# Designing a minibinder against RusA

How can a small helical protein grip a surface that mixes greasy side chains, charged groups and exposed backbone? It must cover the nonpolar parts closely while finding partners for any polar atoms it hides from water. That is the problem at this site on the crossover junction endodeoxyribonuclease RusA from Alphaproteobacteria.

Target sequence: MVARMITVDLPFPPSVNNLFRNAQKGRVKTERYAEWANVAGWMLKSQKPGRVEGKFALALVVQRKDNRKRDIGNLLKAVEDLLVEHGVIQDDSLAERIHIAWGEAPEGCRVTVGAVS

Starting binder, 94 residues: MSEVIKEKKEKIKKGKISKGAVFGIMFEAAKEYGVMDILRKAFLNISEGISNKELVELIKKILKSLSSKDDENAKERKELLKEALKFYEKLVKQ

Folding the sequences together gives this model.
Amino acid sequence: MVARMITVDLPFPPSVNNLFRNAQKGRVKTERYAEWANVAGWMLKSQKPGRVEGKFALALVVQRKDNRKRDIGNLLKAVEDLLVEHGVIQDDSLAERIHIAWGEAPEGCRVTVGAVS
Amino acid sequence: MSEVIKEKKEKIKKGKISKGAVFGIMFEAAKEYGVMDILRKAFLNISEGISNKELVELIKKILKSLSSKDDENAKERKELLKEALKFYEKLVKQ
């Protein structure tokens, strides 16, 4: 179902620094990333989000879960890739605006994607 | 509807269910019956990894919270989660 705006709740995403590790034959997904993506993927599908076609704006609100220093910008990549994998957006390069903030997202993070045109 | 649940139950019995699919069943149940708080800590920490033992404990908590619910949806969710519990409890004991 094509939509002008989609909002979904997902688990707290892994940092981009923790998505891949070096292996003898190139880069492979970490077990932590693979497990998050599996859980997040099923959670995403259960929300029946539909898809946004074309250029989009994305807002990501992430729940603080501890007192550790965290680069919030590093929490975007796994979410974008999940949305592409499941067809909610067509490609990362179609993002026209991205907003990322700490805030209230008790399941981990809340992603809103809206059509630009 | 109940045919879809029967098919899912058979897949679980045969060990054809991932941790992610079990979380999906729990998420739907928790949302429908207002017990999402049981899952929130796990969702905040899923990227740290979740053991089979931790998953078993979550399934048990969801089943306990649904024990007094007797509508058809609750019965179907409990059946799926009981089968998932059997499967993952077996893995914990290995």

None of these binders has been made or tested, and every structure and outcome is computed. Each candidate applies swaps to the working design, the best so far, and is compared with it. Swaps always name binder residues.

## F23→Y, F43→E and S47→L

Problem: What is the verdict on these swaps?

Solution: Strongly detrimental to predicted binding. In the starting design, binder F23 rests on target V39, S47 on target P14 and W36, and F43 on target P11, M43 and E107. The candidate has no reliable docked structure. Putting an acid beside nonpolar residues and another acid is a plausible cause. The working design stays.

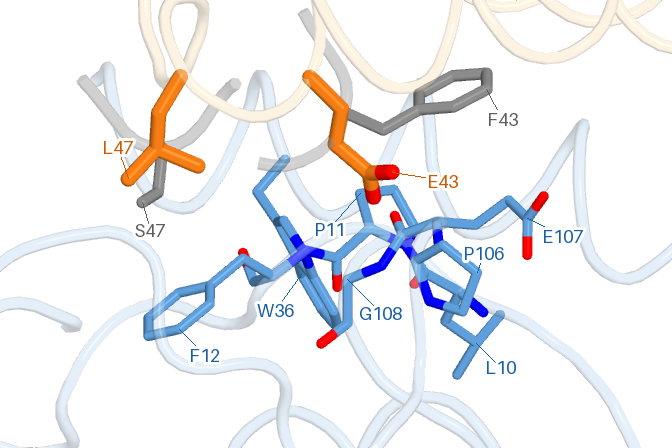
S47→L and F43→E are overlaid on the earlier pose near target P11, W36 and E107, with old side chains gray, new ones orange and target residues blue. These views use one predicted model apiece and draw its polar contacts as dashes; the discussion ignores those that don't recur across predictions.

## F27→M, F43→Y and E48→P

Problem: Is binding lower or higher after these swaps?

Solution: Much lower, the prediction says, and the binder's placement is uncertain. Binder F27 normally covers target M43 and Q47, while E48 forms a salt bridge with target K65. Proline cannot supply that charge and may distort helix 3. The candidate is dropped.

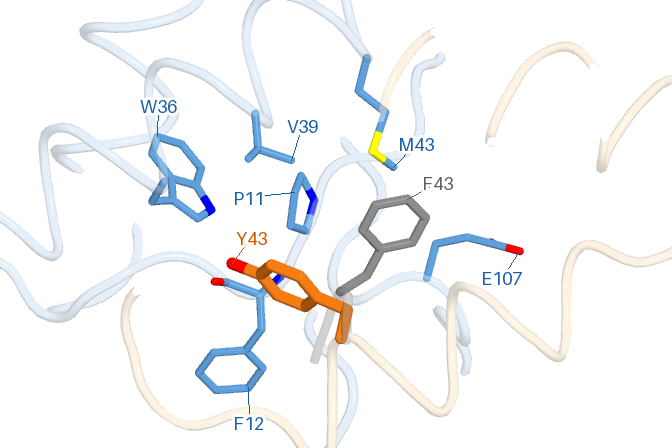
F43→Y is overlaid on the earlier pose near target P11, V39, M43 and E107.

## A21→L, F23→L and F43→A

Problem: What do these swaps do to affinity?

Solution: They lower predicted affinity sharply. The new leucines keep their predecessors' partners, target W42 and V39. Binder A43 preserves a backbone hydrogen bond with target F12 but no longer reaches target P11, M43 or E107. That vacated space probably outweighs new helix 1 contacts with target W42 and K45. No swap is kept.

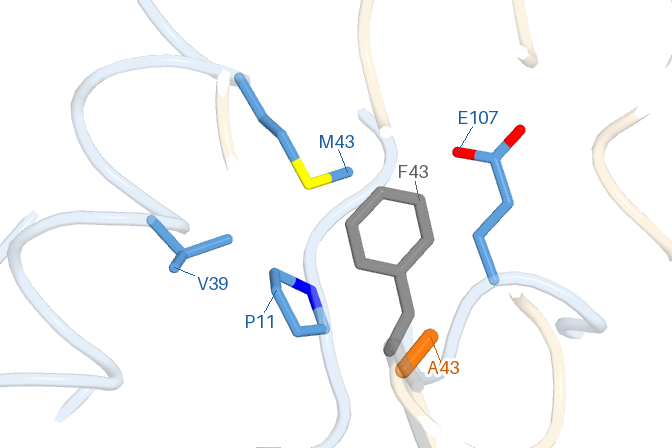
F43→A is shown with target P11, V39, M43 and E107.

## G24→I, L44→R and E48→A

Problem: What is the verdict here?

Solution: Very detrimental, as modelled. Binder I24 meets target N38, V39 and W42, which glycine did little or nothing to cover, but binder A21, F23 and F27 lose contacts. Position 44 leaves target Q63 and K65 for F12, P106 and E107, and position 48 loses its salt bridge. The binder appears to have shifted, so added contacts come at the expense of existing ones. The working design stands.

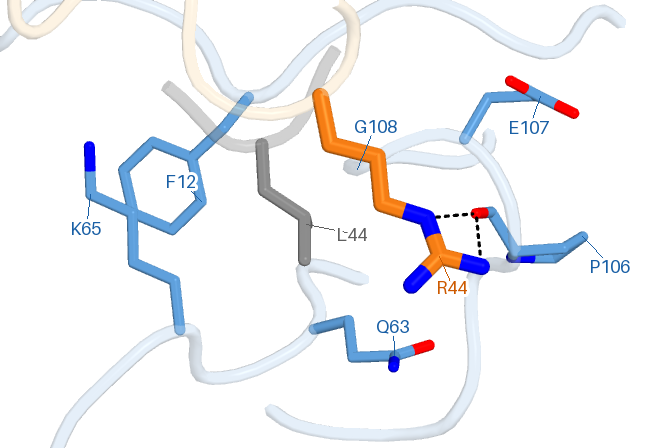
L44→R is shown with target F12, Q63, K65, P106 and E107.

## R40→I, F43→I and L44→K

Problem: Does binding end up lower or higher?

Solution: Lower, by prediction. Binder I40 touches target M43 and E107 but cannot form arginine's salt bridge with the latter. Binder I43 keeps target P11 and gains V39, yet loses M43 and E107. The backbone bond to target F12 passes from binder position 43 to K44, suggesting that helix 3 has slipped. The swaps are discarded.

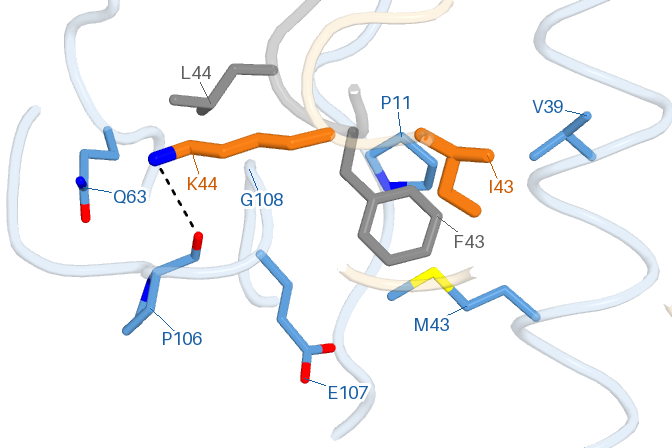
L44→K and F43→I are shown with target P11, V39, M43, Q63 and E107.

## F43→W, E48→R and I50→S

Problem: How does affinity respond to these swaps?

Solution: Predicted affinity falls steeply, and no dependable complex emerges. Tryptophan may crowd the space beside target P11 and M43, while arginine replaces an attraction to target K65 with possible repulsion. Binder I50 only grazed target E35. Nothing carries forward.

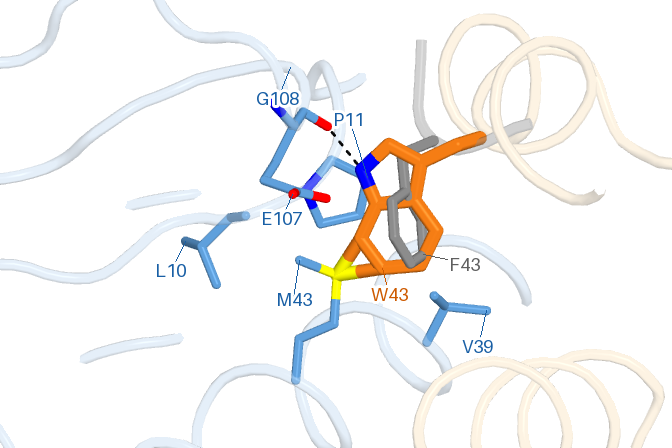
F43→W is shown with target P11, V39, M43 and E107.

## F27→A, M36→L and L44→R

Problem: What is the verdict on this combination?

Solution: Highly detrimental in the model. Binder position 27 gives up target M43 and Q47, and position 36 gives up target E107; both now touch target W42. Binder R44 again bonds to the backbone of target F12. Losing the ring at 27 may help unseat the binder, though all three swaps could contribute. The working design remains.

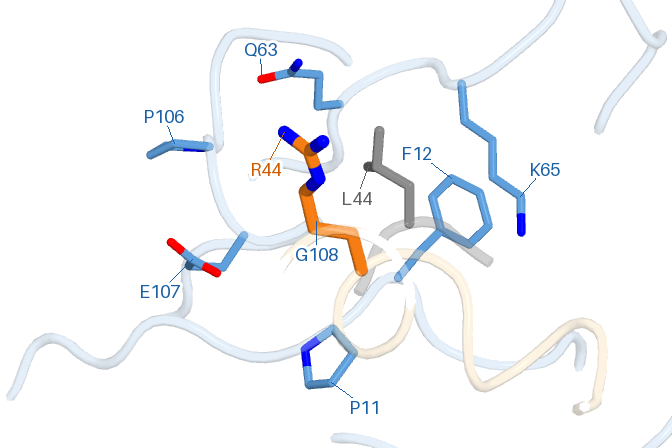
L44→R is shown with target F12, Q63, K65, P106 and E107.

## F23→W, I46→V and E48→D

Problem: Is binding lower or higher with these swaps?

Solution: Far lower, as computed, with no trustworthy pose. Binder I46 normally nestles against target P11, W36 and V39. Valine may underfill that spot, tryptophan may crowd target V39, and aspartate has less reach toward target K65. The candidate is set aside.

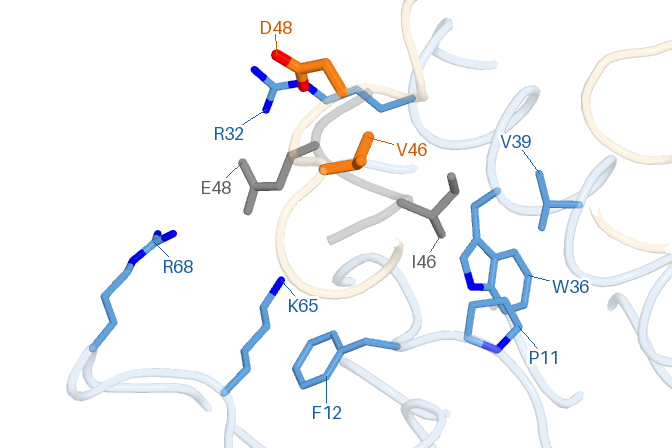
I46→V and E48→D are overlaid on the earlier pose near target P11, W36, V39 and K65.

## R40→I and E48→D

Problem: What does this pair do to affinity?

Solution: It greatly lowers predicted affinity and leaves the docking unresolved. Both swaps affect salt bridges: binder R40's with target E107 is removed, and the acid facing target K65 is shortened. Disturbing both together may explain the loss. Neither is kept.

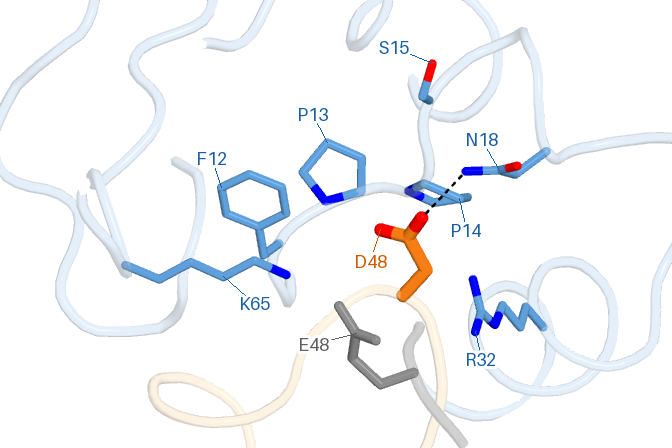
E48→D is shown with target P14, R32 and K65.

## F27→W and I46→F

Problem: What is the verdict on this pair?

Solution: Strongly detrimental, by prediction. Both side chains grow, one facing target M43 and Q47, the other target P11, W36 and V39. Crowding is possible, but there is no credible bound structure in which to check. The working design is unchanged.

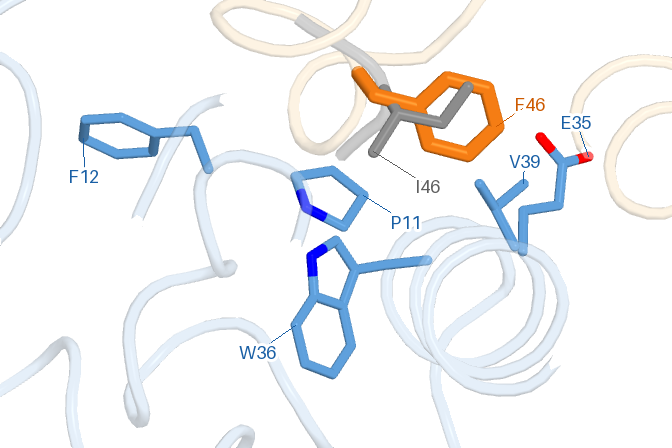
I46→F is shown with target P11, W36 and V39.

## F27→A and L44→E

Problem: Is binding lower or higher after this pair?

Solution: Much lower in the prediction, which cannot place the binder with confidence. Alanine strips away the ring covering target M43 and Q47. Glutamate might seem a natural partner for target K65, but the original leucine lies against that residue and target Q63, probably using their hydrocarbon portions. Both swaps are dropped.

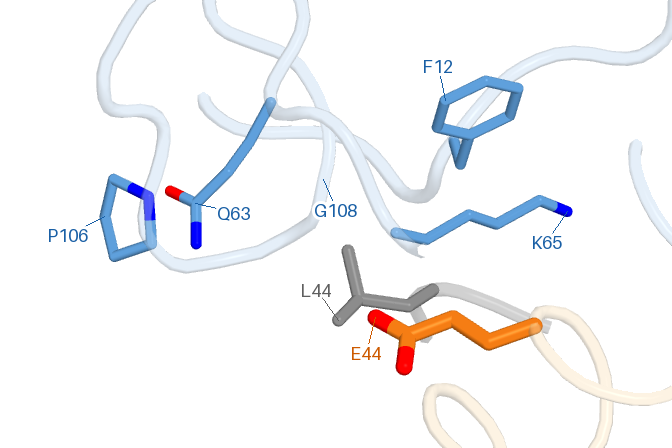
L44→E is shown with target F12, Q63 and K65.

## F27→Y and F43→L

Problem: What do these two swaps do to affinity?

Solution: They raise predicted affinity. Binder Y27 still covers target M43 and Q47 and adds hydrogen bonds to target Q47 and E107, as its hydroxyl allows. Binder L43 retains phenylalanine's contacts, including the backbone bond to target F12. Binder K31 replaces R40 as the salt bridge partner of target E107.

The likely benefit is added polar bonding with nonpolar coverage preserved, though neither swap is tested alone. This candidate becomes the working design.

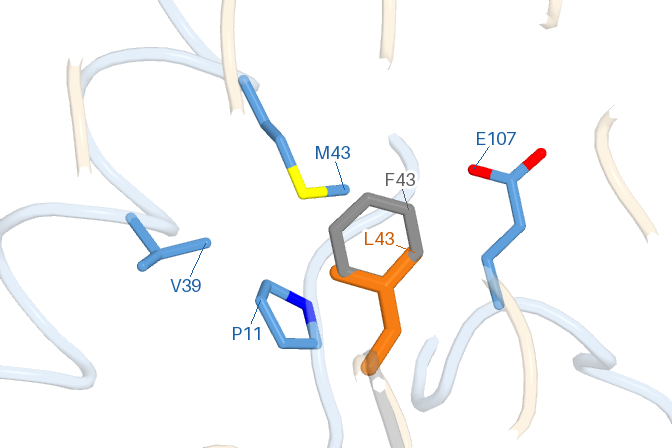
F43→L is shown with target P11, V39, M43 and E107.

## G20→M and L44→H

Problem: What is the verdict on these two?

Solution: Very detrimental to modelled binding, with no settled pose. Binder G20 skims target N38, V39 and W42, where methionine may not fit. Histidine puts a polar ring in leucine's place against target Q63 and K65. The working design stays.

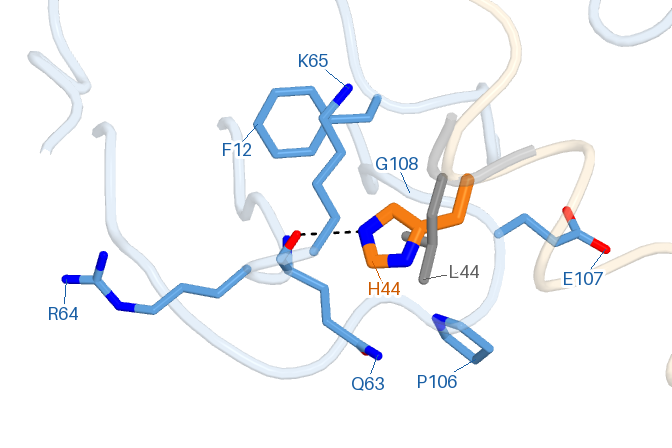
L44→H is shown with target F12, Q63, K65 and E107.

## Y27→I and R40→D

Problem: Does binding come out lower or higher?

Solution: Far lower, as predicted. Binder I27 keeps only target M43, losing both of tyrosine's hydrogen bonds. Binder D40 still touches target P106 but brings negative charge close to target E107, which also loses its bridge to binder K31. A new bridge from binder E48 to target R68 apparently cannot compensate. The candidate is discarded.

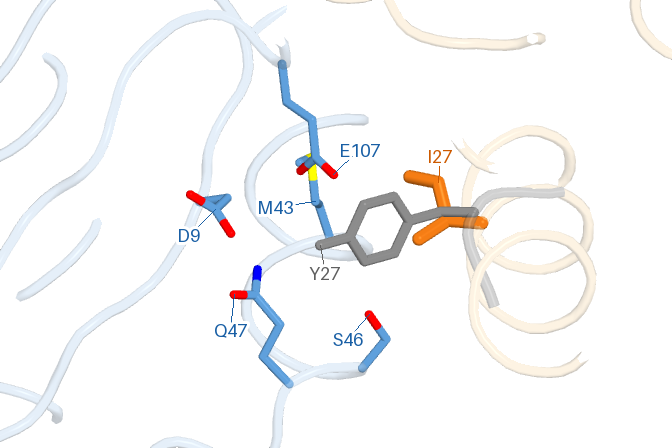
Y27→I is shown with target M43, Q47 and E107.

## F23→D and G24→L

Problem: What happens to affinity with these swaps?

Solution: Computed affinity drops sharply, and the binding arrangement is uncertain. Aspartate puts a charge where a ring covered nonpolar target V39, and leucine adds bulk where glycine just brushed target W42. Either could be costly. Neither carries forward.

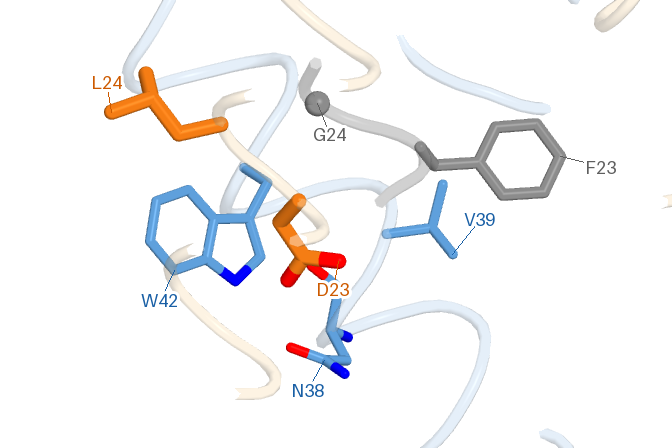
F23→D and G24→L are overlaid on the earlier pose near target N38, V39 and W42.

## G20→A, R40→M and E48→N

Problem: What is the verdict on this trio?

Solution: Strongly detrimental in the model, which finds no reliable pose. Even a methyl group at binder position 20 might crowd target N38, V39 or W42. The other swaps remove charges, though by now binder R40 only leans on target P106 and E48 only grazes target R32 and K65. The contacts do not settle the cause. The working design holds.

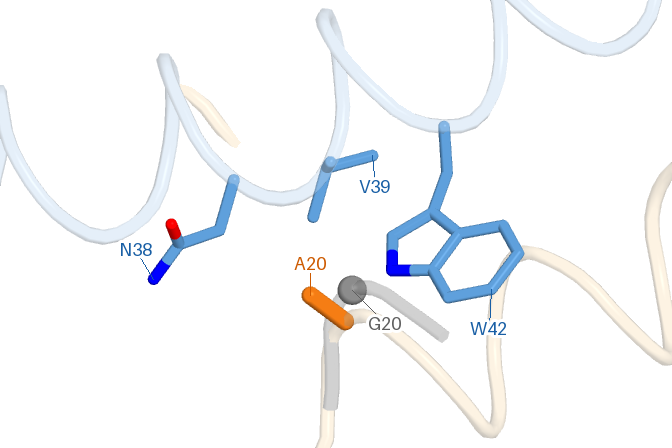
G20→A is shown with target N38, V39 and W42.

## K8→F, S65→A and E72→P

Problem: Is binding lower or higher after these three?

Solution: Higher, by prediction. None of the original residues contacts the target steadily, and of the replacements only F8 brushes target W42. Nearby, however, binder V4 gains target W42 and S46, and binder E7 gains target W42. Helix 1 may be settling against the exposed tryptophan, while the swaps in helices 4 and 5 may steady the fold. No single swap can be credited, and all three enter the working design.

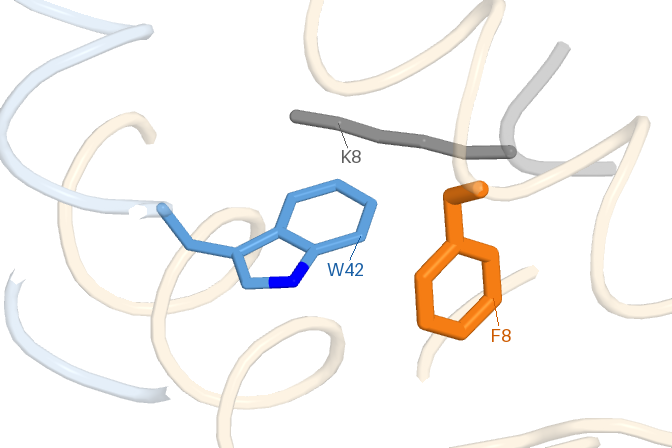
K8→F is shown with target W42.

## F23→M, Y27→W and E48→I

Problem: What do these three do to affinity?

Solution: They lower predicted affinity. Binder M23 keeps target V39, and W27 still covers target M43 and hydrogen-bonds to target E107. But I48 loses the salt bridges that E48 now makes with target K65 and R68, plus its backbone bond to target R32. Binder L43 also loses target M43. These losses seem to outweigh new contacts with target D9, W42 and S46. The swaps are not kept.

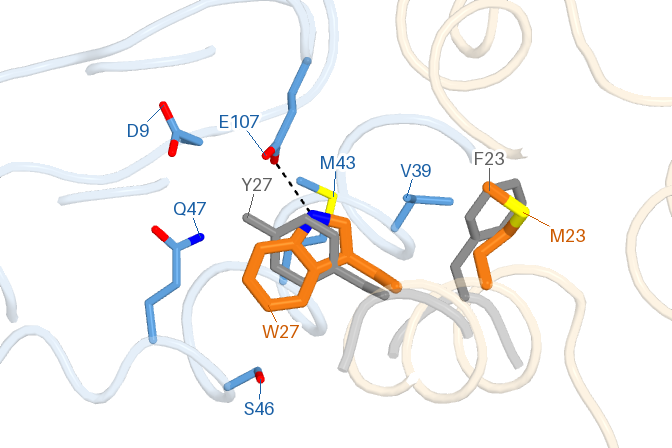
Y27→W and F23→M are shown with target V39, M43, Q47 and E107.

## The resulting design

The best design carries K8→F, F27→Y, F43→L, S65→A and E72→P. It is predicted to bind far better than the start, and its modelled interface is confident.

Final sequence: MSEVIKEFKEKIKKGKISKGAVFGIMYEAAKEYGVMDILRKALLNISEGISNKELVELIKKILKALSSKDDPNAKERKELLKEALKFYEKLVKQ

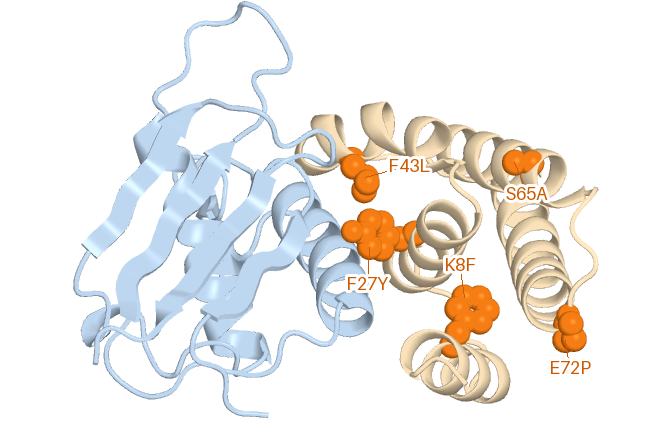
The final complex shows the target in pale blue, the binder in pale orange and side chains that differ from the start as orange spheres.

## What this target wants from a binder

The predictions favor a closely fitted nonpolar center, supplied by binder helices 2 and 3. Binder F23 covers target V39, and I46 fills the space by target P11, W36 and V39. Leucine at 43 meets target P11 and M43 while its backbone bonds to target F12, and leucine at 44 lies along target Q63 and K65. Binder V4, E7 and A21 surround target W42.

Around that center, they favor matched polar groups. Tyrosine at 27 both covers target M43 and hydrogen-bonds to target E107, which also pairs with binder K31. Glutamate at 48 complements target K65 and R68.

The predictions disfavor candidates that enlarge the glycines at 20 or 24, put charge at 23, 43 or 44, shrink 27 or 43 to alanine, replace E48, or place an acid near target E107. Every candidate combines several swaps, so these preferences are inferences from combinations.